Changing a nanobody against the bacterial ATP synthase epsilon chain

Target, the bacterial ATP synthase epsilon chain: MSETQITDTFDFELVSPERKLMSEKAWQVTVPGEEGNFGVRAGHSSLVSSIRPGLVEIVSNQGDAPTKIFIAGGFADVTASNCTILAEEALKFEELDRVEIEKEVSGLENKLSETKDDIETARYTKQLDLAKAKLTAVTGALAA

Starting nanobody, numbered sequentially along its chain: EVQLVESGGGLVQAGGSLRLSCVASGITLGDHIMAWYRQPPGNERDWVATIHRKIPMYADSVKGRFTVSRDNAKNTLYLQMNSLEPEDTATYYCWDITNDIWGQGTLVTVSS

Folding the sequences together gives this model.
Amino acid sequence: MSETQITDTFDFELVSPERKLMSEKAWQVTVPGEEGNFGVRAGHSSLVSSIRPGLVEIVSNQGDAPTKIFIAGGFADVTASNCTILAEEALKFEELDRVEIEKEVSGLENKLSETKDDIETARYTKQLDLAKAKLTAVTGALAA
Amino acid sequence: EVQLVESGGGLVQAGGSLRLSCVASGITLGDHIMAWYRQPPGNERDWVATIHRKIPMYADSVKGRFTVSRDNAKNTLYLQMNSLEPEDTATYYCWDITNDIWGQGTLVTVSS
Repeated sequence: MSETQITDTFDFELVSPERKLMSEKAWQVTVPGEEGNFGVRAGHSSLVSSIRPGLVEIVSNQGDAPTKIFIAGGFADVTASNCTILAEEALKFEELDRVEIEKEVSGLENKLSETKDDIETARYTKQLDLAKAKLTAVTGALAA
Repeated sequence: EVQLVESGGGLVQAGGSLRLSCVASGITLGDHIMAWYRQPPGNERDWVATIHRKIPMYADSVKGRFTVSRDNAKNTLYLQMNSLEPEDTATYYCWDITNDIWGQGTLVTVSS
């Protein structure tokens, strides 16, 4: 009776506009908060944080490989025993296609160089930031 | 029995406002994750807004015009719809995502 790590889990939920995507116990969840990545474990202080586009990593039990999910944005609502992510869009890491993402980035950069309308500039900029975040996630490298 | 009942729909001119209500019975909404969806005539259901505690999220098509809120004392979810356009015509549904329970819907018709 020496296992204590399993008792240090918390409830994790990932919810998208269409459904509850995940509902499970987790040992740790890493969140790309707007002020930097942060880790959530059982007993974490209460907080609400905006999520930058990026990877959420879920570790079910200590020592497990993480499940990686790309989140396009949303909010994390954290308490001592719960972490709920309200995602605008969520994709499994394995669904990210580097070649298509690179095409998307190039296409958006071209559109931005041609656009002078403030509304369209803002829209393309948001789309480009998202595409670059997907590219960073799939390549595992920080943008230089 | 758990029920969600929407009300407040009706006919309104473009530019107008409506407030939809979703009253829960047989369950306390509390911290439940709640949402509004809409189904335009002849189309699939589209997400409108979601709220968890005090944190709302909105579809791009309604940001700045619609506000989701809840009143836990009245066990009621609200959708305030301003600056309505004909494209907002749909049956609006309340959804308790936490329990996966839907209301029956309330029709909103926006005339030009």

All structures and binding effects described here were computed, not measured.

1. The first variant made the change T98->E in the binder's CDR3, where threonine only grazed target K20. Its predicted association with the target was on par with that of the template, the best design so far, which stayed in place. E98 formed a salt bridge with K20 but also sat near target E13, so repulsion may have cancelled the attraction.

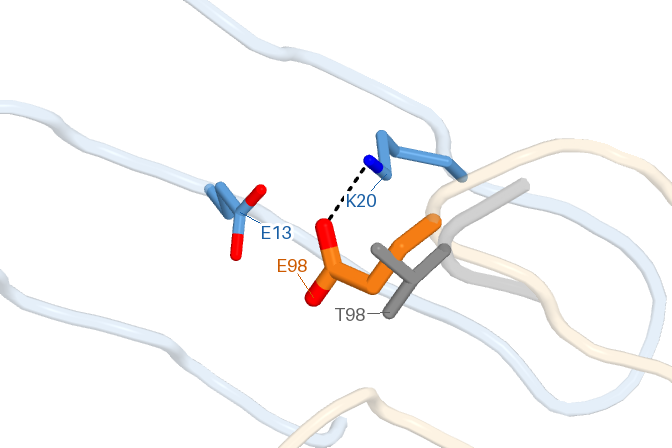
T98->E is shown with the old side chain in gray, the new one in orange, and target E13 and K20 in blue. Each close-up shows one of several predicted models, with close polar atoms joined by dashes; the text goes by what most predictions agree on, which may be fewer bonds.

2. I55->N + M57->Y altered CDR2, where I55 lay against target V48, F75 and D77, and M57 against target F75, L86, A87 and E88. Given these changes, binding was expected to diminish, and they were dropped. The variant could not be placed reliably on the target. More polar side chains probably suited this largely hydrophobic patch poorly, though neither change was tested alone.

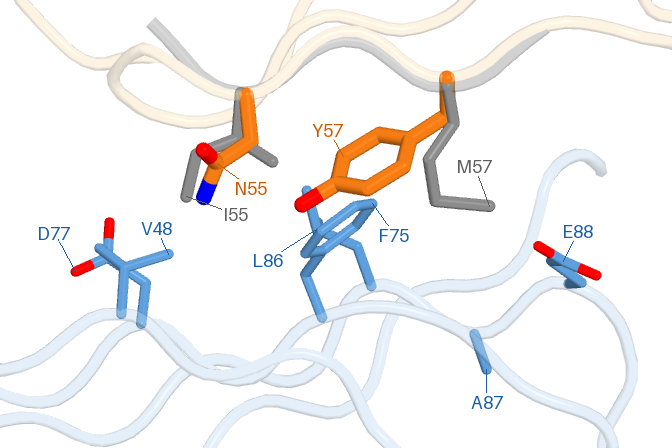
I55->N + M57->Y is overlaid on the template's pose, with target V48, F75, D77, L86, A87 and E88.

3. K54->R + W95->R replaced a CDR2 lysine with no lasting contact and a CDR3 tryptophan that rested on target E18 and R19. The pair was predicted to be favorable for binding and entered the template. R54 found no steady partner, while R95 hydrogen-bonded to the backbone of target E18. Arginine's long reach may suit that loop, but the two contributions could not be separated.

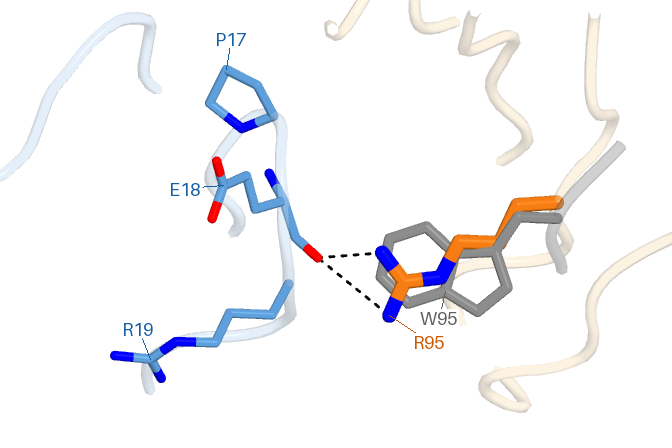
W95->R is shown beside target P17, E18 and R19.

4. I33->V + I97->A shortened CDR1's I33, which leaned on target V15, and CDR3's I97, which brushed target V15, S16 and K20. In the predictions this variant underperformed the template and was set aside. No dependable pose emerged, so poorer hydrophobic cover of V15 was only a possible explanation.

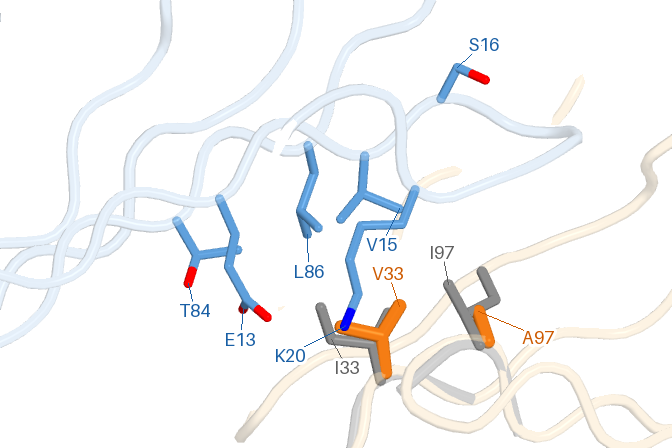
I33->V + I97->A is overlaid on the template's pose, with target E13, V15, S16, K20, T84 and L86.

5. P56->I replaced a CDR2 proline that lightly touched target F75. Modelling suggested better binding, and the change was carried forward. I56 touched F75 just as lightly, so the contacts did not explain the gain. Removing proline's backbone constraint may have helped the neighboring binder residues settle.

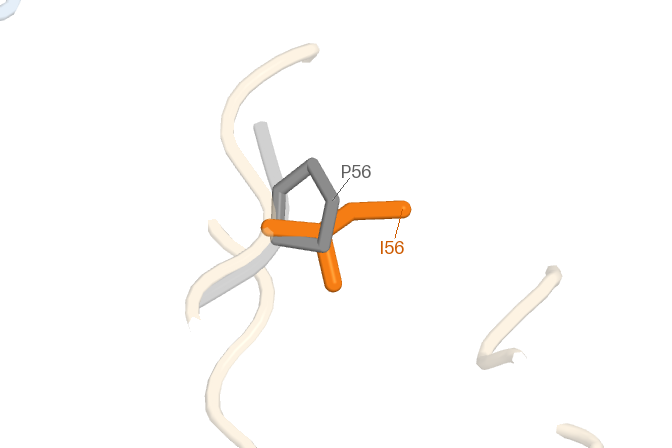
P56->I is shown with no target residue near enough to draw.

6. H52->Y + R95->W changed a CDR2 histidine that hydrogen-bonded to target D77 and lay against D77, T84 and L86, along with the arginine bonded to target E18's backbone. Predicted association was level with the template's, and neither change was kept. Y52 hydrogen-bonded to target E13 and contacted E13 and T84, while W95 rested on E18. Binder R53 switched its salt bridge from target D77 to E13, and binder T50 met target L86 as binder I33 left it. The new contacts apparently offset those lost.

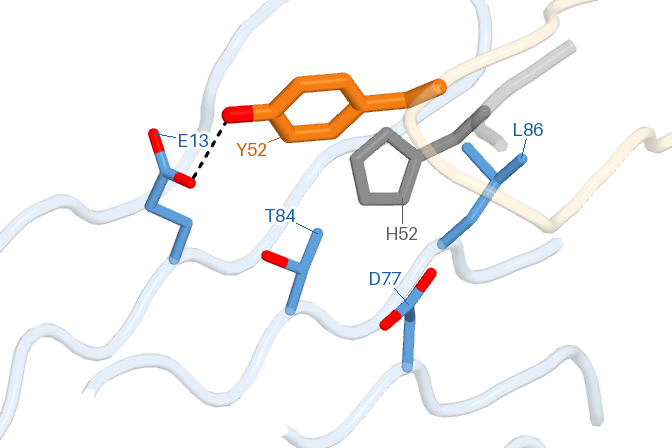
H52->Y is shown among target E13, D77, T84 and L86.

7. N99->S changed a CDR3 residue that had no stable contact with the target. With serine there, binding was expected to be unaltered, and the template kept N99. S99 also lacked a partner, which probably explained why exchanging these small polar side chains mattered little.

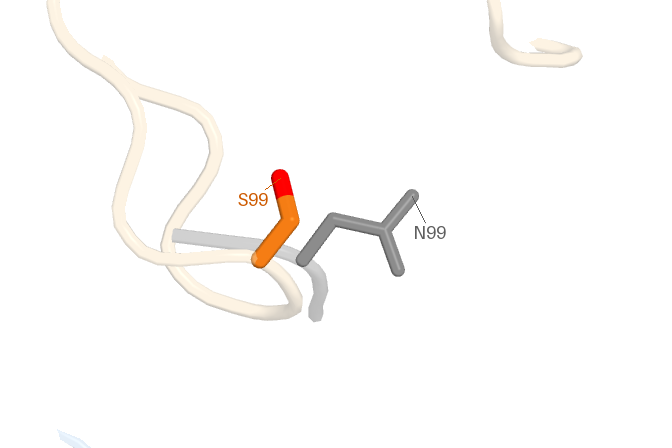
N99->S is shown with no target residue within drawing range.

8. I55->V + R95->H changed the binder isoleucine lying across target V48, F75, D77 and L86, and the arginine bonded to target E18's backbone. The pair was computed to be unfavorable for binding and was discarded. V55 kept the hydrophobic partners but lost D77, and H95 merely skimmed E18. Shorter reach at either position could have been responsible.

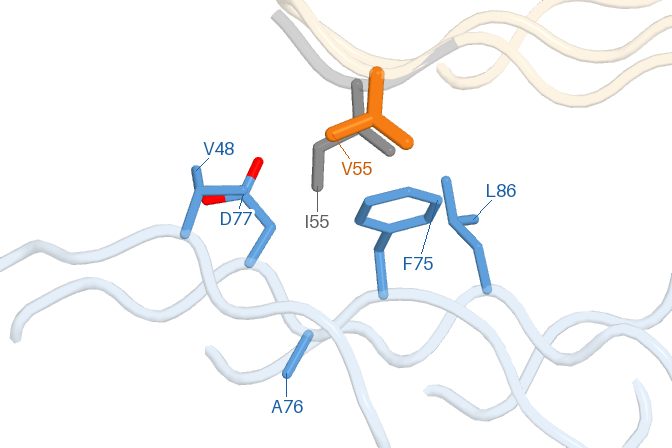
I55->V is shown with target V48, F75, A76, D77 and L86.

9. R95->G, on its own, removed the CDR3 side chain that bonded to target E18's backbone. The variant fell behind the template in predicted binding, so R95 stayed. G95 made no lasting contact, although binder Y37 gained packing and a backbone hydrogen bond with E18. That seemingly did not replace the arginine's contribution, and glycine may also have loosened the binder's backbone.

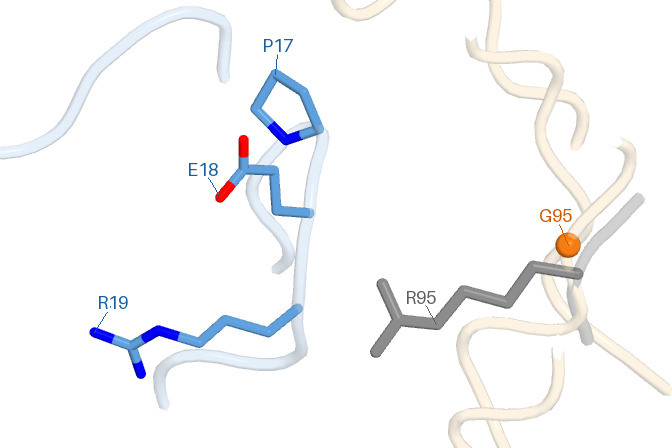
R95->G is shown next to target P17, E18 and R19.

10. R54->S replaced a CDR2 arginine that only just reached target V48. The calculation pointed to better binding, and S54 joined the template. Serine had no steady contact, so no new interaction accounted for the result. A long, charged side chain without a partner may have been a burden beside the hydrophobic patch.

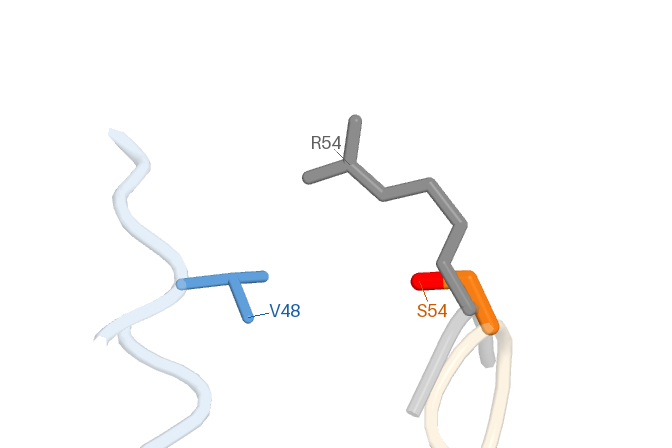
R54->S is shown near target V48.

11. H52->Y, this time alone, replaced the binder histidine that bonded to target D77 and nestled against D77, T84 and L86. Predicted association was strongly disfavored relative to the template, which retained H52. Y52 still met T84 and L86 but made no hydrogen bond. The binder also lost R53's packing against target D77, I97's against target V15, and T98's backbone bond to target K20. The larger ring probably disturbed the fit, without the compensating contacts to target E13 seen in variant 6, which carried W95 and R54.

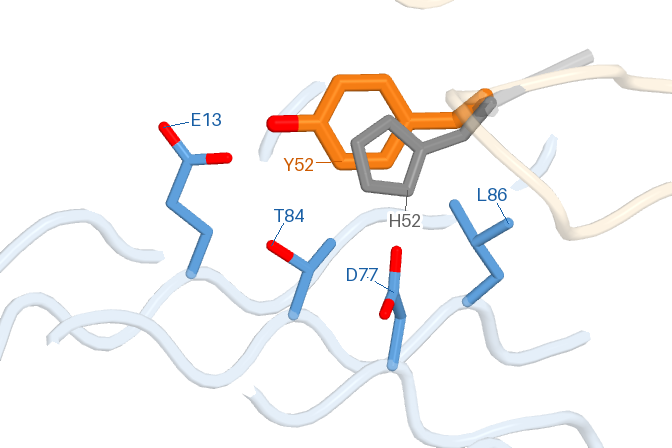
H52->Y is shown with target E13, D77, T84 and L86.

12. I33->V trimmed a methyl group from the CDR1 residue resting on target V15 and L86. Given this change, weaker binding was expected, and it was not adopted. V33 reached V15 but not L86, and binder H52 lost its hydrogen bond to target D77. Isoleucine's extra length may have supported both contacts.

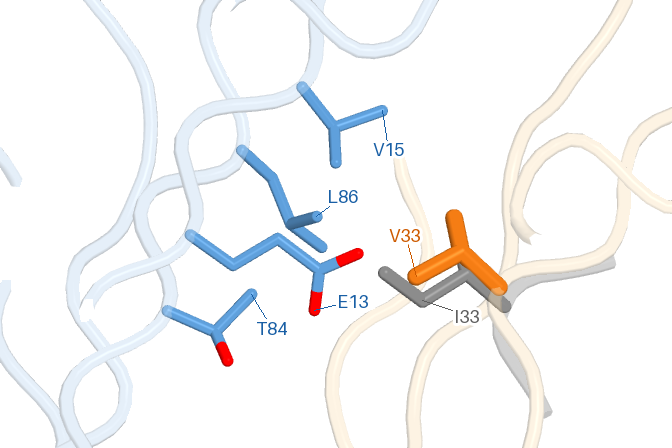
I33->V is shown facing target E13, V15, T84 and L86.

13. I33->F put an aromatic ring at the same binder position, where isoleucine spanned target V15 and L86. It was predicted to be highly unfavorable for binding, and I33 remained. The pose was too uncertain to assign contacts. Taken with the valine result, this suggested a space that fitted isoleucine closely and had little room for a ring.

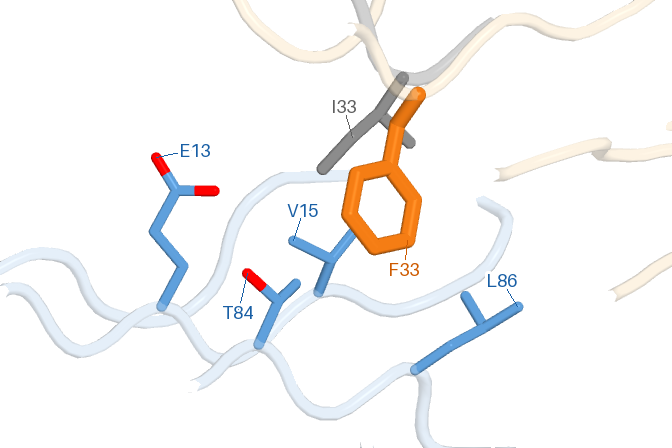
I33->F is shown with target E13, V15, T84 and L86.

14. H52->N + I97->D changed the binder histidine engaging target D77, T84 and L86, and the CDR3 isoleucine lying on target V15. In computed binding the variant trailed the template by a wide margin and was rejected. N52 kept the D77 hydrogen bond but packed only against L86, while D97 grazed target V15 and K20. Binder Y37 lost its packing with target P17, and binder R95 its bond to target E18. A charge beside hydrophobic V15, the loss of histidine's ring, or both could have been costly.

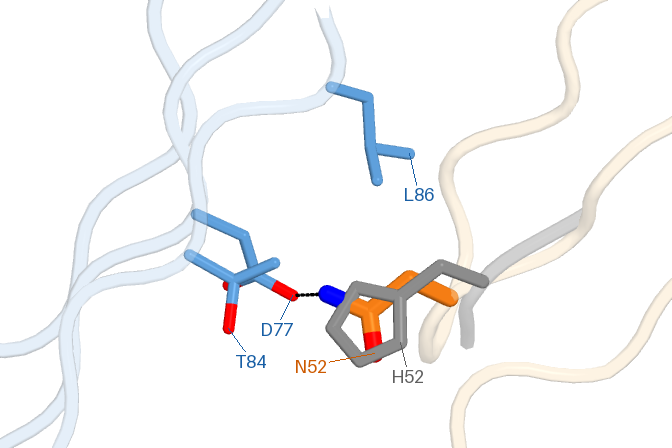
H52->N is shown beside target D77, T84 and L86.

15. R53->K + I97->L replaced a CDR2 arginine that packed and formed a salt bridge with target D77, and the CDR3 isoleucine on target V15. Modelling indicated better binding, and this variant became the template. K53 preserved both interactions with D77, and L97 reached target R19 as well as V15, although binder I55 lost touch with D77. Leucine's different branching may have fitted better, but neither change was isolated.

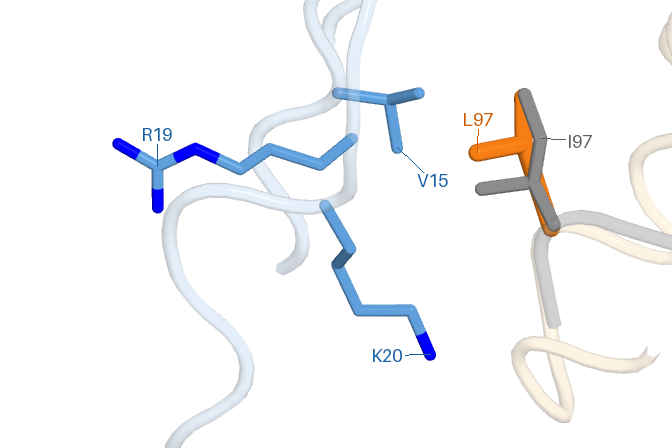
I97->L is shown with target V15, R19 and K20.

16. T98->S changed the CDR3 threonine whose backbone hydrogen-bonded to target K20. Predicted association matched the template's, and T98 was retained. S98 made the same bond, so this backbone interaction apparently had no need of threonine's methyl group.

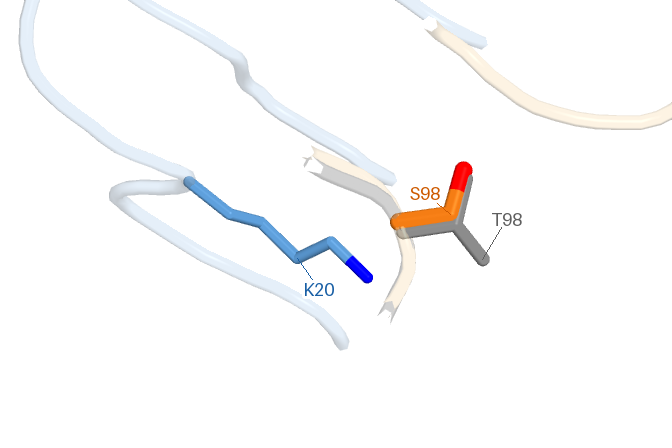
T98->S is shown next to target K20.

The best design overall was variant 15, which differed from the start by R53->K + K54->S + P56->I + W95->R + I97->L. It was predicted to bind far better than the starting nanobody, with moderate confidence in the modelled interface.

Final sequence: EVQLVESGGGLVQAGGSLRLSCVASGITLGDHIMAWYRQPPGNERDWVATIHKSIIMYADSVKGRFTVSRDNAKNTLYLQMNSLEPEDTATYYCRDLTNDIWGQGTLVTVSS

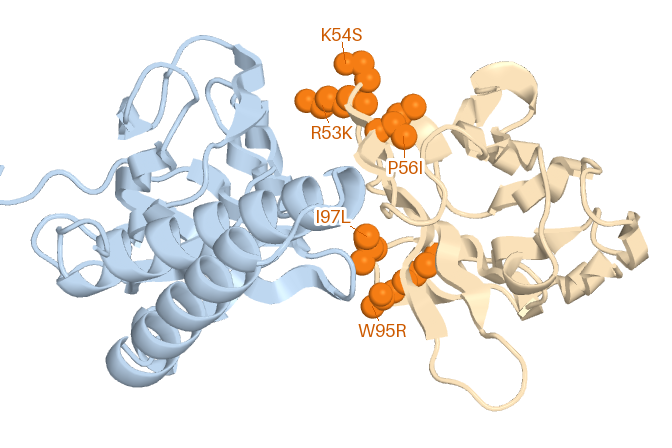
The whole final complex is shown with the target in pale blue, the binder in pale orange, and side chains that differ from the start as orange spheres.

Overall, the predictions favored closely fitted hydrophobic side chains against the target's strands: binder I33 on target L86, binder I55 and M57 across the patch formed by target V48, F75 and L86, and binder L97 on target V15 and R19. At target D77 they favored histidine at binder position 52, which supplied both a hydrogen bond and packing, with a positive side chain at 53 forming a salt bridge. The target's P17 and E18 loop was held by binder R95 and framework residues Y37 and W47. Binder D60 paired with target K126, though none of these framework positions was varied.

The predictions also preferred serine to arginine at binder position 54 and isoleucine to proline at 56, for reasons the contacts left open, and tolerated the changes tried at 98 and 99. They disfavored valine or phenylalanine at 33, glycine at 95, and tyrosine alone at 52. On the weaker evidence of paired changes, they also argued against more polar side chains at 55 and 57, and small or acidic ones at 97.